Scientist: The target is Acriflavine resistance protein A, with this sequence: MPLSSDLTTLQTLHSTLSGDVDSAHSIVSGTDTSLASAVWESPNADSFRSAWDEFRPKLIQFEQVLASAACDVANNHNNIAEANGVTDQPELPQVESYDA

The starting minibinder is: DDDDDDDDGEEEVEDFLSRIPRIFLDHLIKARDAVKDLRDRNPGNPVAGKQHEDIVDKLEDRIDLIRELLEEN

The two are predicted to dock like this:
């Protein structure tokens, strides 16, 4: 199998994981904003706020895990490219979580 | 002996929120498999091989963490 195809696969996965970090943050930020601006008083609103309070910190943890995984993929990609003298592929950047 | 918690609303939200981590889990598994496949096809490069093993182990730990968080809900 050609190495260039393997590196392209890692590039796609890096992009996907980076997008997942953005998605996790957007869900936290967007839900926080919606709940802060809404006048919504009902049993359904109370149930949603309860579930969100429980899941919000978990979603922040997912964001951090995904950023770390994206960094691992980037480091693997960049090190393999360098060790094999590959110069025609992009260097993948580190991915930081929004709250770290 | 019915539970008085208002579970219908929480159940729908919990189902929605659990779907997002499953998408993340699928992407992590694909990343782990891609790194394993690269390792298997490049056995003569000892630096790359060791890095692949370390990264596969880290990705498996991340997969296990997300699975635990999903099961605790």
């Amino acid at each position: 199998m050609p190495l260039s195809s393997d590196l392209t696969t890692l590039q796609t996965l890096h992009s996907t994981l980076s997008g997942d970090v953005d998605s996790a943050h957007s869900i936290v930020s967007g839900t926080d904003t919606s709940l802060a601006s809404a006048v919504w008083e009902s049993p359904n609103a109370d149930s949603f706020r309860s579930a969100w309070d429980e899941f919000r910190p978990k979603l922040i943890q997912f964001e951090q895990v995904l950023a770390s995984a994206a960094c691992d993929v980037a480091n693997n990609h960049n090190n393999i490219a360098e060790a094999n003298g590959v110069t025609d592929q992009p260097e993948l950047p580190q991915v930081e979580s929004y709250d770290a | 002996d019915d539970d008085d918690d208002d579970d219908d609303g929480e159940e729908e939200v919990e189902d929605f929120l659990s779907r997002i981590p499953r998408i993340f889990l699928d992407h992590l598994i694909k990343a782990r498999d891609a790194v394993k496949d690269l390792r298997d096809r490049n056995p003569g490069n000892p630096v790359a091989g060791k890095q692949h093993e370390d990264i596969v182990d880290k990705l498996e730990d991340r997969i296990d963490l997300i699975r635990e968080l999903l099961e605790e809900n």

None of these binders has been made or tested; structures and binding effects alike are predictions.

True or false: A31L+H52Y+I55Y makes it a weaker binder.

Colleague: True, it is predicted to be weaker. In the starting binder, Ala31 grazes the target's Leu13, Leu17 and Val73, His52 hydrogen-bonds to target Asn76, and Ile55 rests against target Asp72 and Asn76. The variant has no reliable docked structure. Larger side chains may crowd the interface, but no single swap can be blamed.

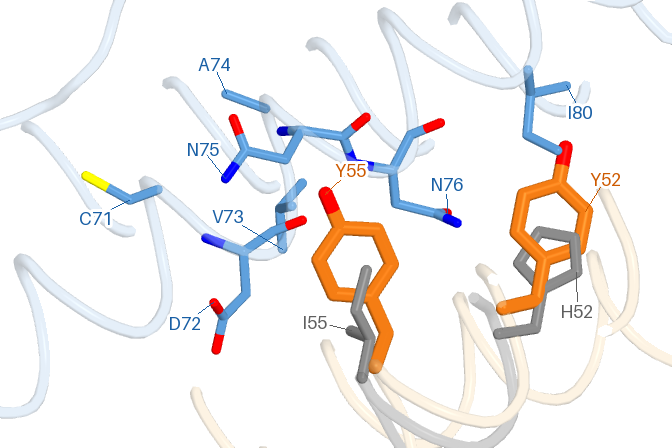
I55Y and H52Y laid onto the earlier pose, with old side chains gray, new ones orange, and target residues including Asp72, Asn76 and Ile80 blue. The close-ups each come from a single predicted structure, whose polar contacts are dashed; the text counts only contacts that most of the models share.

Scientist: After L17F+R62K, does the binder bind more or less avidly?

Colleague: More avidly, the predictions suggest, and this becomes the baseline. On the binder's first helix, Leu17 touches target Trp52 and Phe55; Phe17 also reaches target Phe48 and Ala51. On its second helix, Lys62 keeps the arginine's salt bridge to target Asp72. A ring plausibly suits that aromatic patch, though the two swaps aren't separated.

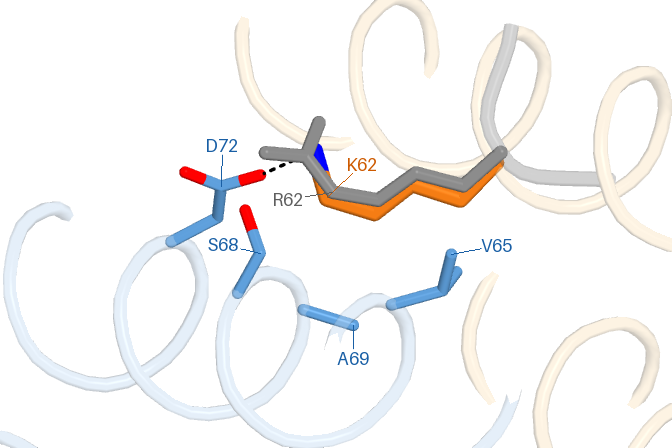
R62K beside target Val65, Ser68, Ala69 and Asp72.

Scientist: Does F16S+K58F+I66K weaken or strengthen binding?

Colleague: It greatly weakens predicted binding. In the baseline, binder Phe16 meets target Ile27, Phe48 and Trp52, binder Lys58 lies against target Asp72, and binder Ile66 covers target Phe62 and Val65. The variant can't be placed with confidence. Losing a ring, removing a positive charge near an acid, and putting one against hydrophobic surface could all contribute.

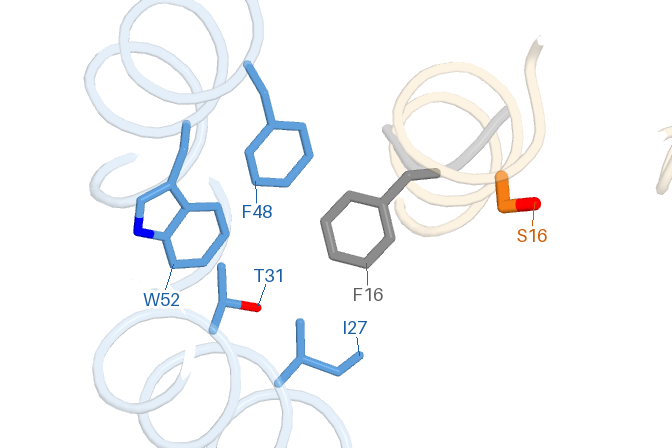
F16S laid onto the earlier pose, with target Ile27, Thr31, Phe48 and Trp52.

Scientist: True or false: the F17W+Q51L+K62R variant would outperform the baseline.

Colleague: False, it is expected to fall far short. Binder Phe17 fits the target's aromatic patch, Gln51 touches target Ile80, and Lys62 pairs with target Asp72, but no trustworthy complex emerges after the swaps. Arginine already forms that salt bridge in the starting design, so I suspect the bulkier tryptophan or the lost glutamine.

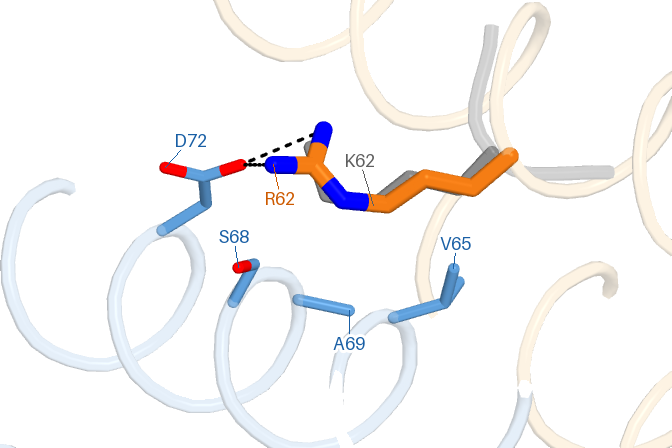
K62R with target Val65, Ser68, Ala69 and Asp72.

Scientist: Can I20L+L28P be regarded as beneficial for engaging the target?

Colleague: No, it is modelled as detrimental. Binder residue 20 trades target Ile27 for Phe55, while the binder's Pro21 loses target Phe55 and Phe62. Binder Pro28 keeps the leucine's contact with target Leu66 and adds target Leu17. However, proline cannot donate a backbone hydrogen bond, so it may distort the first helix.

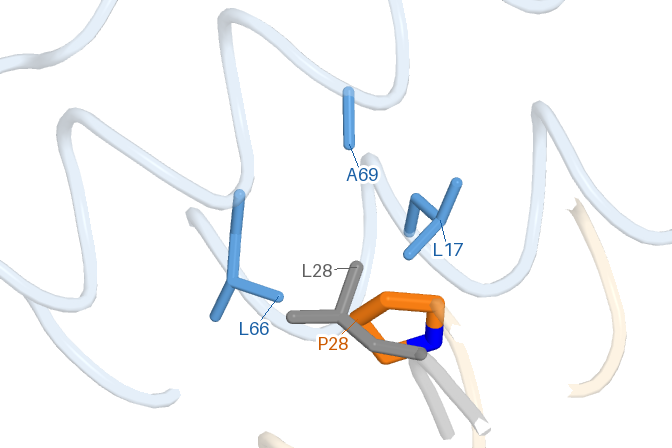
L28P near target Leu17, Leu66 and Ala69.

Scientist: True or false: I55T makes it a weaker binder.

Colleague: False, it is predicted to be much stronger, and becomes the baseline. Binder Ile55, on the second helix, leans on target Val73 and Asn76. Thr55 still touches Asn76 and now hydrogen-bonds to it, so a small polar side chain seems a better partner for that amide. Binder Ile20, Val47 and Ala48 also gain contacts with target Phe55, Ala83 and Ile80, respectively.

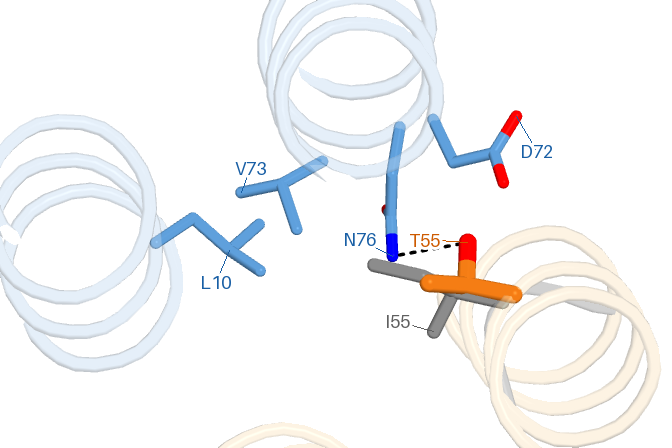
I55T among target Leu10, Asp72, Val73 and Asn76.

Scientist: After L59V, does it bind more or less avidly?

Colleague: Apparently neither; computed binding looks unchanged, so the baseline stays. Binder Leu59 sits against target Ala69, whereas the shorter valine only brushes target Asp72. That contact with alanine seems to contribute little.

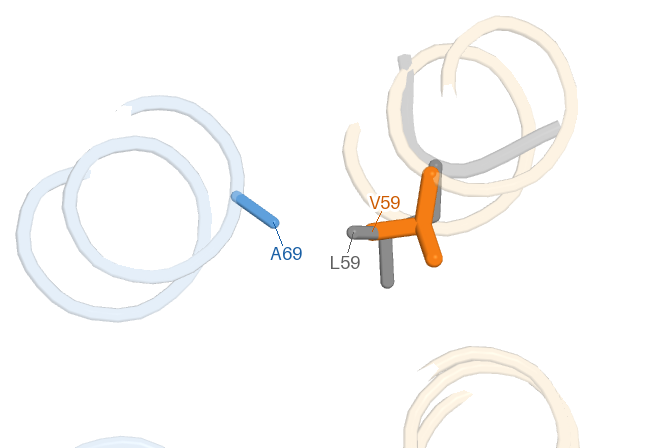
L59V opposite target Ala69.

Scientist: Does L65A weaken or strengthen binding?

Colleague: Neither; predicted binding is steady, and the swap isn't kept. Binder Leu65 touches target Val65, while alanine makes no lasting contact. New contacts from binder Gln51 to target Asn76 and binder Leu69 to target Lys58 may compensate.

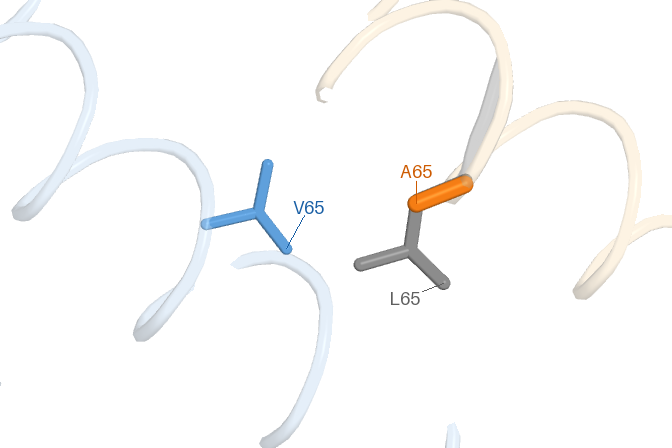
L65A opposite target Val65.

Scientist: True or false: the E10D variant would outperform the baseline.

Colleague: False, the two are expected to tie, so Glu10 stays. This binder residue only skims target Ser47, and the shorter aspartate has no consistent partner. With the charge preserved, there is probably little to lose.

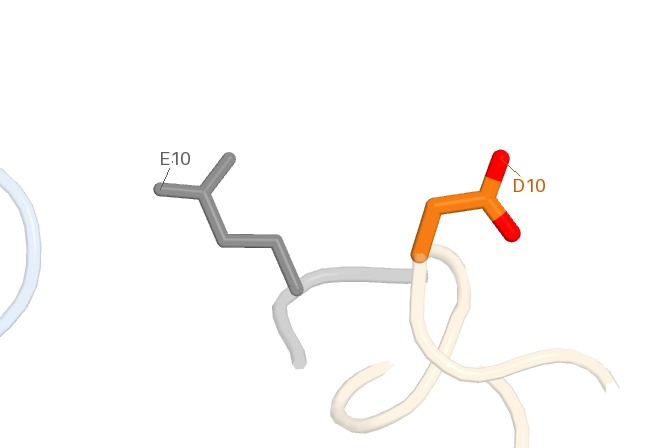
E10D with the old binder laid onto the new pose and no target residue close enough to draw.

Scientist: Can K58R be regarded as beneficial?

Colleague: No, it is inconsequential in the predictions, and lysine stays. Either side chain at binder position 58 lies against target Asp72, and both are positive, which may make them interchangeable.

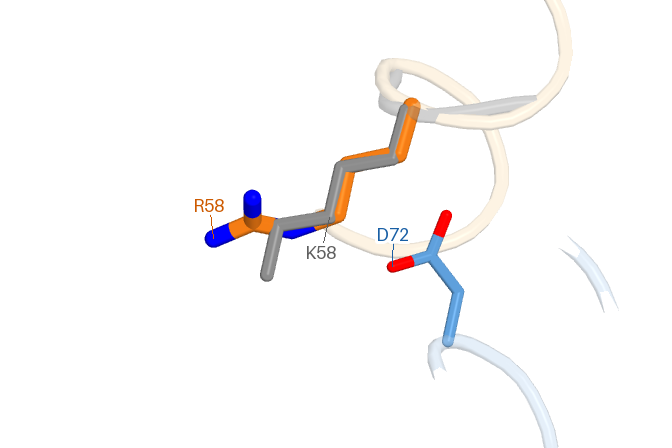
K58R beside target Asp72.

Scientist: True or false: N45Y weakens the binder.

Colleague: False; its modelled binding barely shifts, and the baseline holds. Asn45, in the binder's loop, grazes target Leu3 and Asn84. Tyrosine contacts target Leu3, Asp6 and Ile80 and hydrogen-bonds to Asp6, which also gains a salt bridge from binder Arg41. But binder Asn42 and His52 lose their hydrogen bonds to Asp6, so gains and losses may cancel.

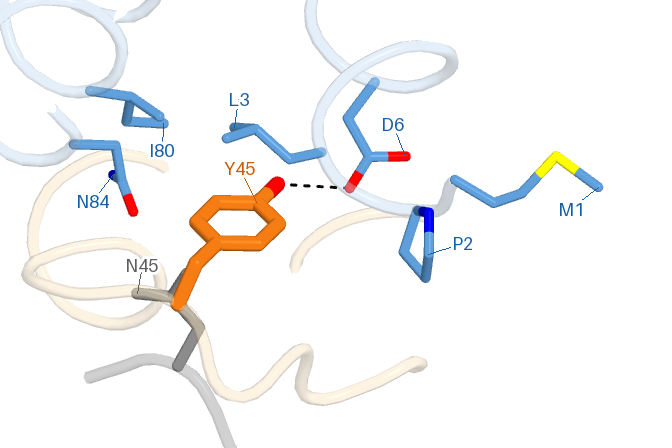
N45Y with target residues including Leu3, Asp6, Ile80 and Asn84.

Scientist: After L28A+Q51A+K58G, does it bind more or less avidly?

Colleague: Less avidly, by prediction. Binder residue 28 loses target Leu66, residue 51 keeps target Ile80 but loses its hydrogen bond to target Asn79, and residue 58 now scarcely reaches target Asp72. Glycine can also destabilize a helix. Any of these could account for the decline.

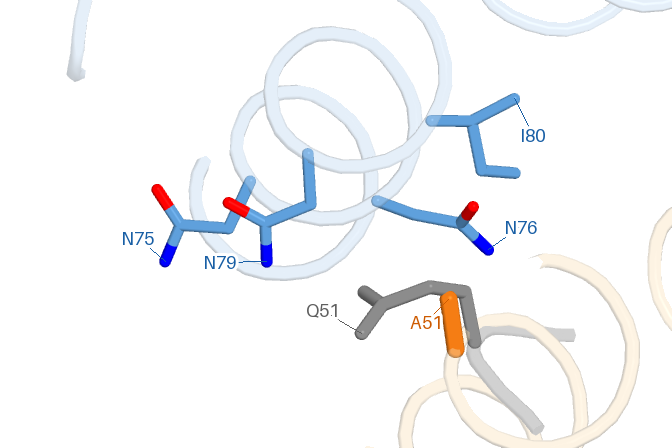
Q51A near target Asn75, Asn76, Asn79 and Ile80.

Scientist: Does H52L weaken or strengthen binding?

Colleague: It weakens computed binding. Binder His52 hydrogen-bonds to both Asp6 and Asn76 of the target. Leucine's side chain can make neither bond and settles against target Ile80. This site appears to need a polar partner more than added hydrophobic contact.

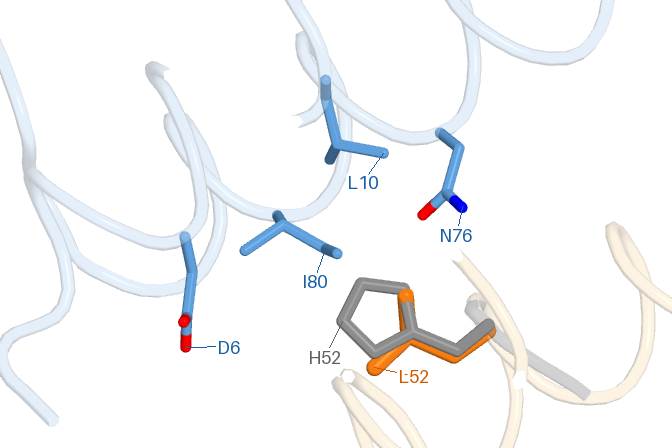
H52L among target Asp6, Leu10, Asn76 and Ile80.

Scientist: True or false: the I20K variant would outperform the baseline.

Colleague: False, a tie is predicted, and isoleucine stays. Binder Ile20 touches target Ile27 and Phe55; lysine retains only Ile27. Its long hydrocarbon stem may stand in for part of the isoleucine.

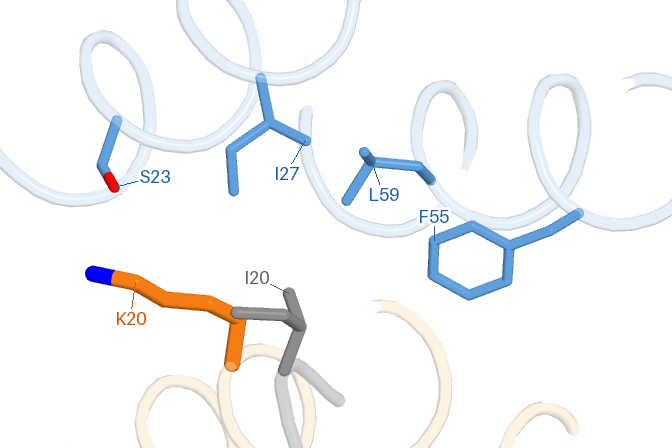
I20K with target Ser23, Ile27, Phe55 and Leu59.

Scientist: Can P21L+H27D+D61P be regarded as beneficial?

Colleague: Yes, it is predicted to be beneficial, and becomes the baseline. Binder Leu21 keeps the proline's contacts with target Phe55 and Phe62, adds target Leu59, and may steady the first helix. Binder Asp27 still touches target Thr16 and Asp20, but replaces histidine's hydrogen bond to Asp20 with a nearby like charge. Binder position 61 has no lasting target contact either way. Leucine is the likeliest help, though no variant isolates it.

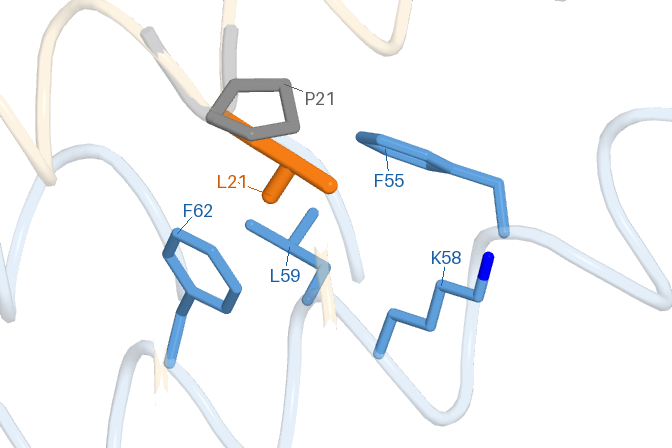
P21L beside target Phe55, Lys58, Leu59 and Phe62.

Scientist: True or false: A31Y makes it a weaker binder.

Colleague: True, it is expected to be weaker. Binder Ala31 touches target Leu13. Tyrosine adds target Thr16 and Leu17 and a hydrogen bond to target Asp20, while binder Asp27 loses Thr16. The contacts alone don't explain the drop; perhaps the ring is too bulky here.

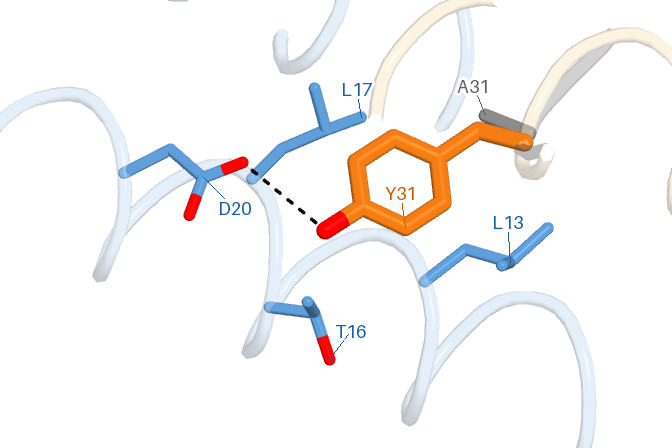
A31Y among target Leu13, Thr16, Leu17 and Asp20.

Scientist: Which design comes out best overall?

Colleague: The one carrying L17F+P21L+H27D+I55T+D61P+R62K, predicted to bind far better than the start, with a confidently modelled interface: DDDDDDDDGEEEVEDFFSRILRIFLDDLIKARDAVKDLRDRNPGNPVAGKQHEDTVDKLEPKIDLIRELLEEN

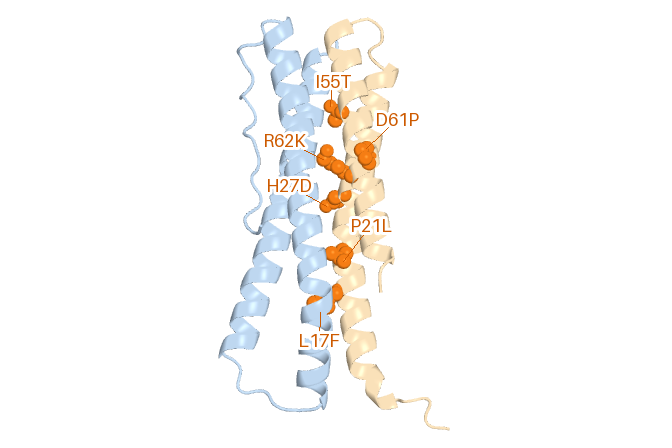
The final complex, with the target pale blue, the binder pale orange, and side chains that differ from the start as orange spheres.

Scientist: So what does this target want from a binder?

Colleague: The predictions favor hydrophobic side chains along the target's Phe48, Trp52, Phe55, Leu59 and Phe62. The binder supplies Phe17, Leu21, Phe24 and Ile66, though their support comes from contacts and combined swaps.

Around target Asp6 and Asn76, they favor hydrogen-bonding partners: binder Thr55 and His52, each supported by a single swap. Binder Gln51 adds a hydrogen bond to target Asn79, and binder Lys62 offers target Asp72 a positive charge. Binder positions 10, 20, 45, 58, 59 and 65 tolerate the single swaps tried, without gain.

The predictions also favor keeping binder position 31 small and avoiding leucine at 52. Less certainly, because the swaps come in groups, they argue against tyrosines at 52 and 55, tryptophan at 17, proline or alanine at 28, and polar replacements for the hydrophobic residues at 16 and 66.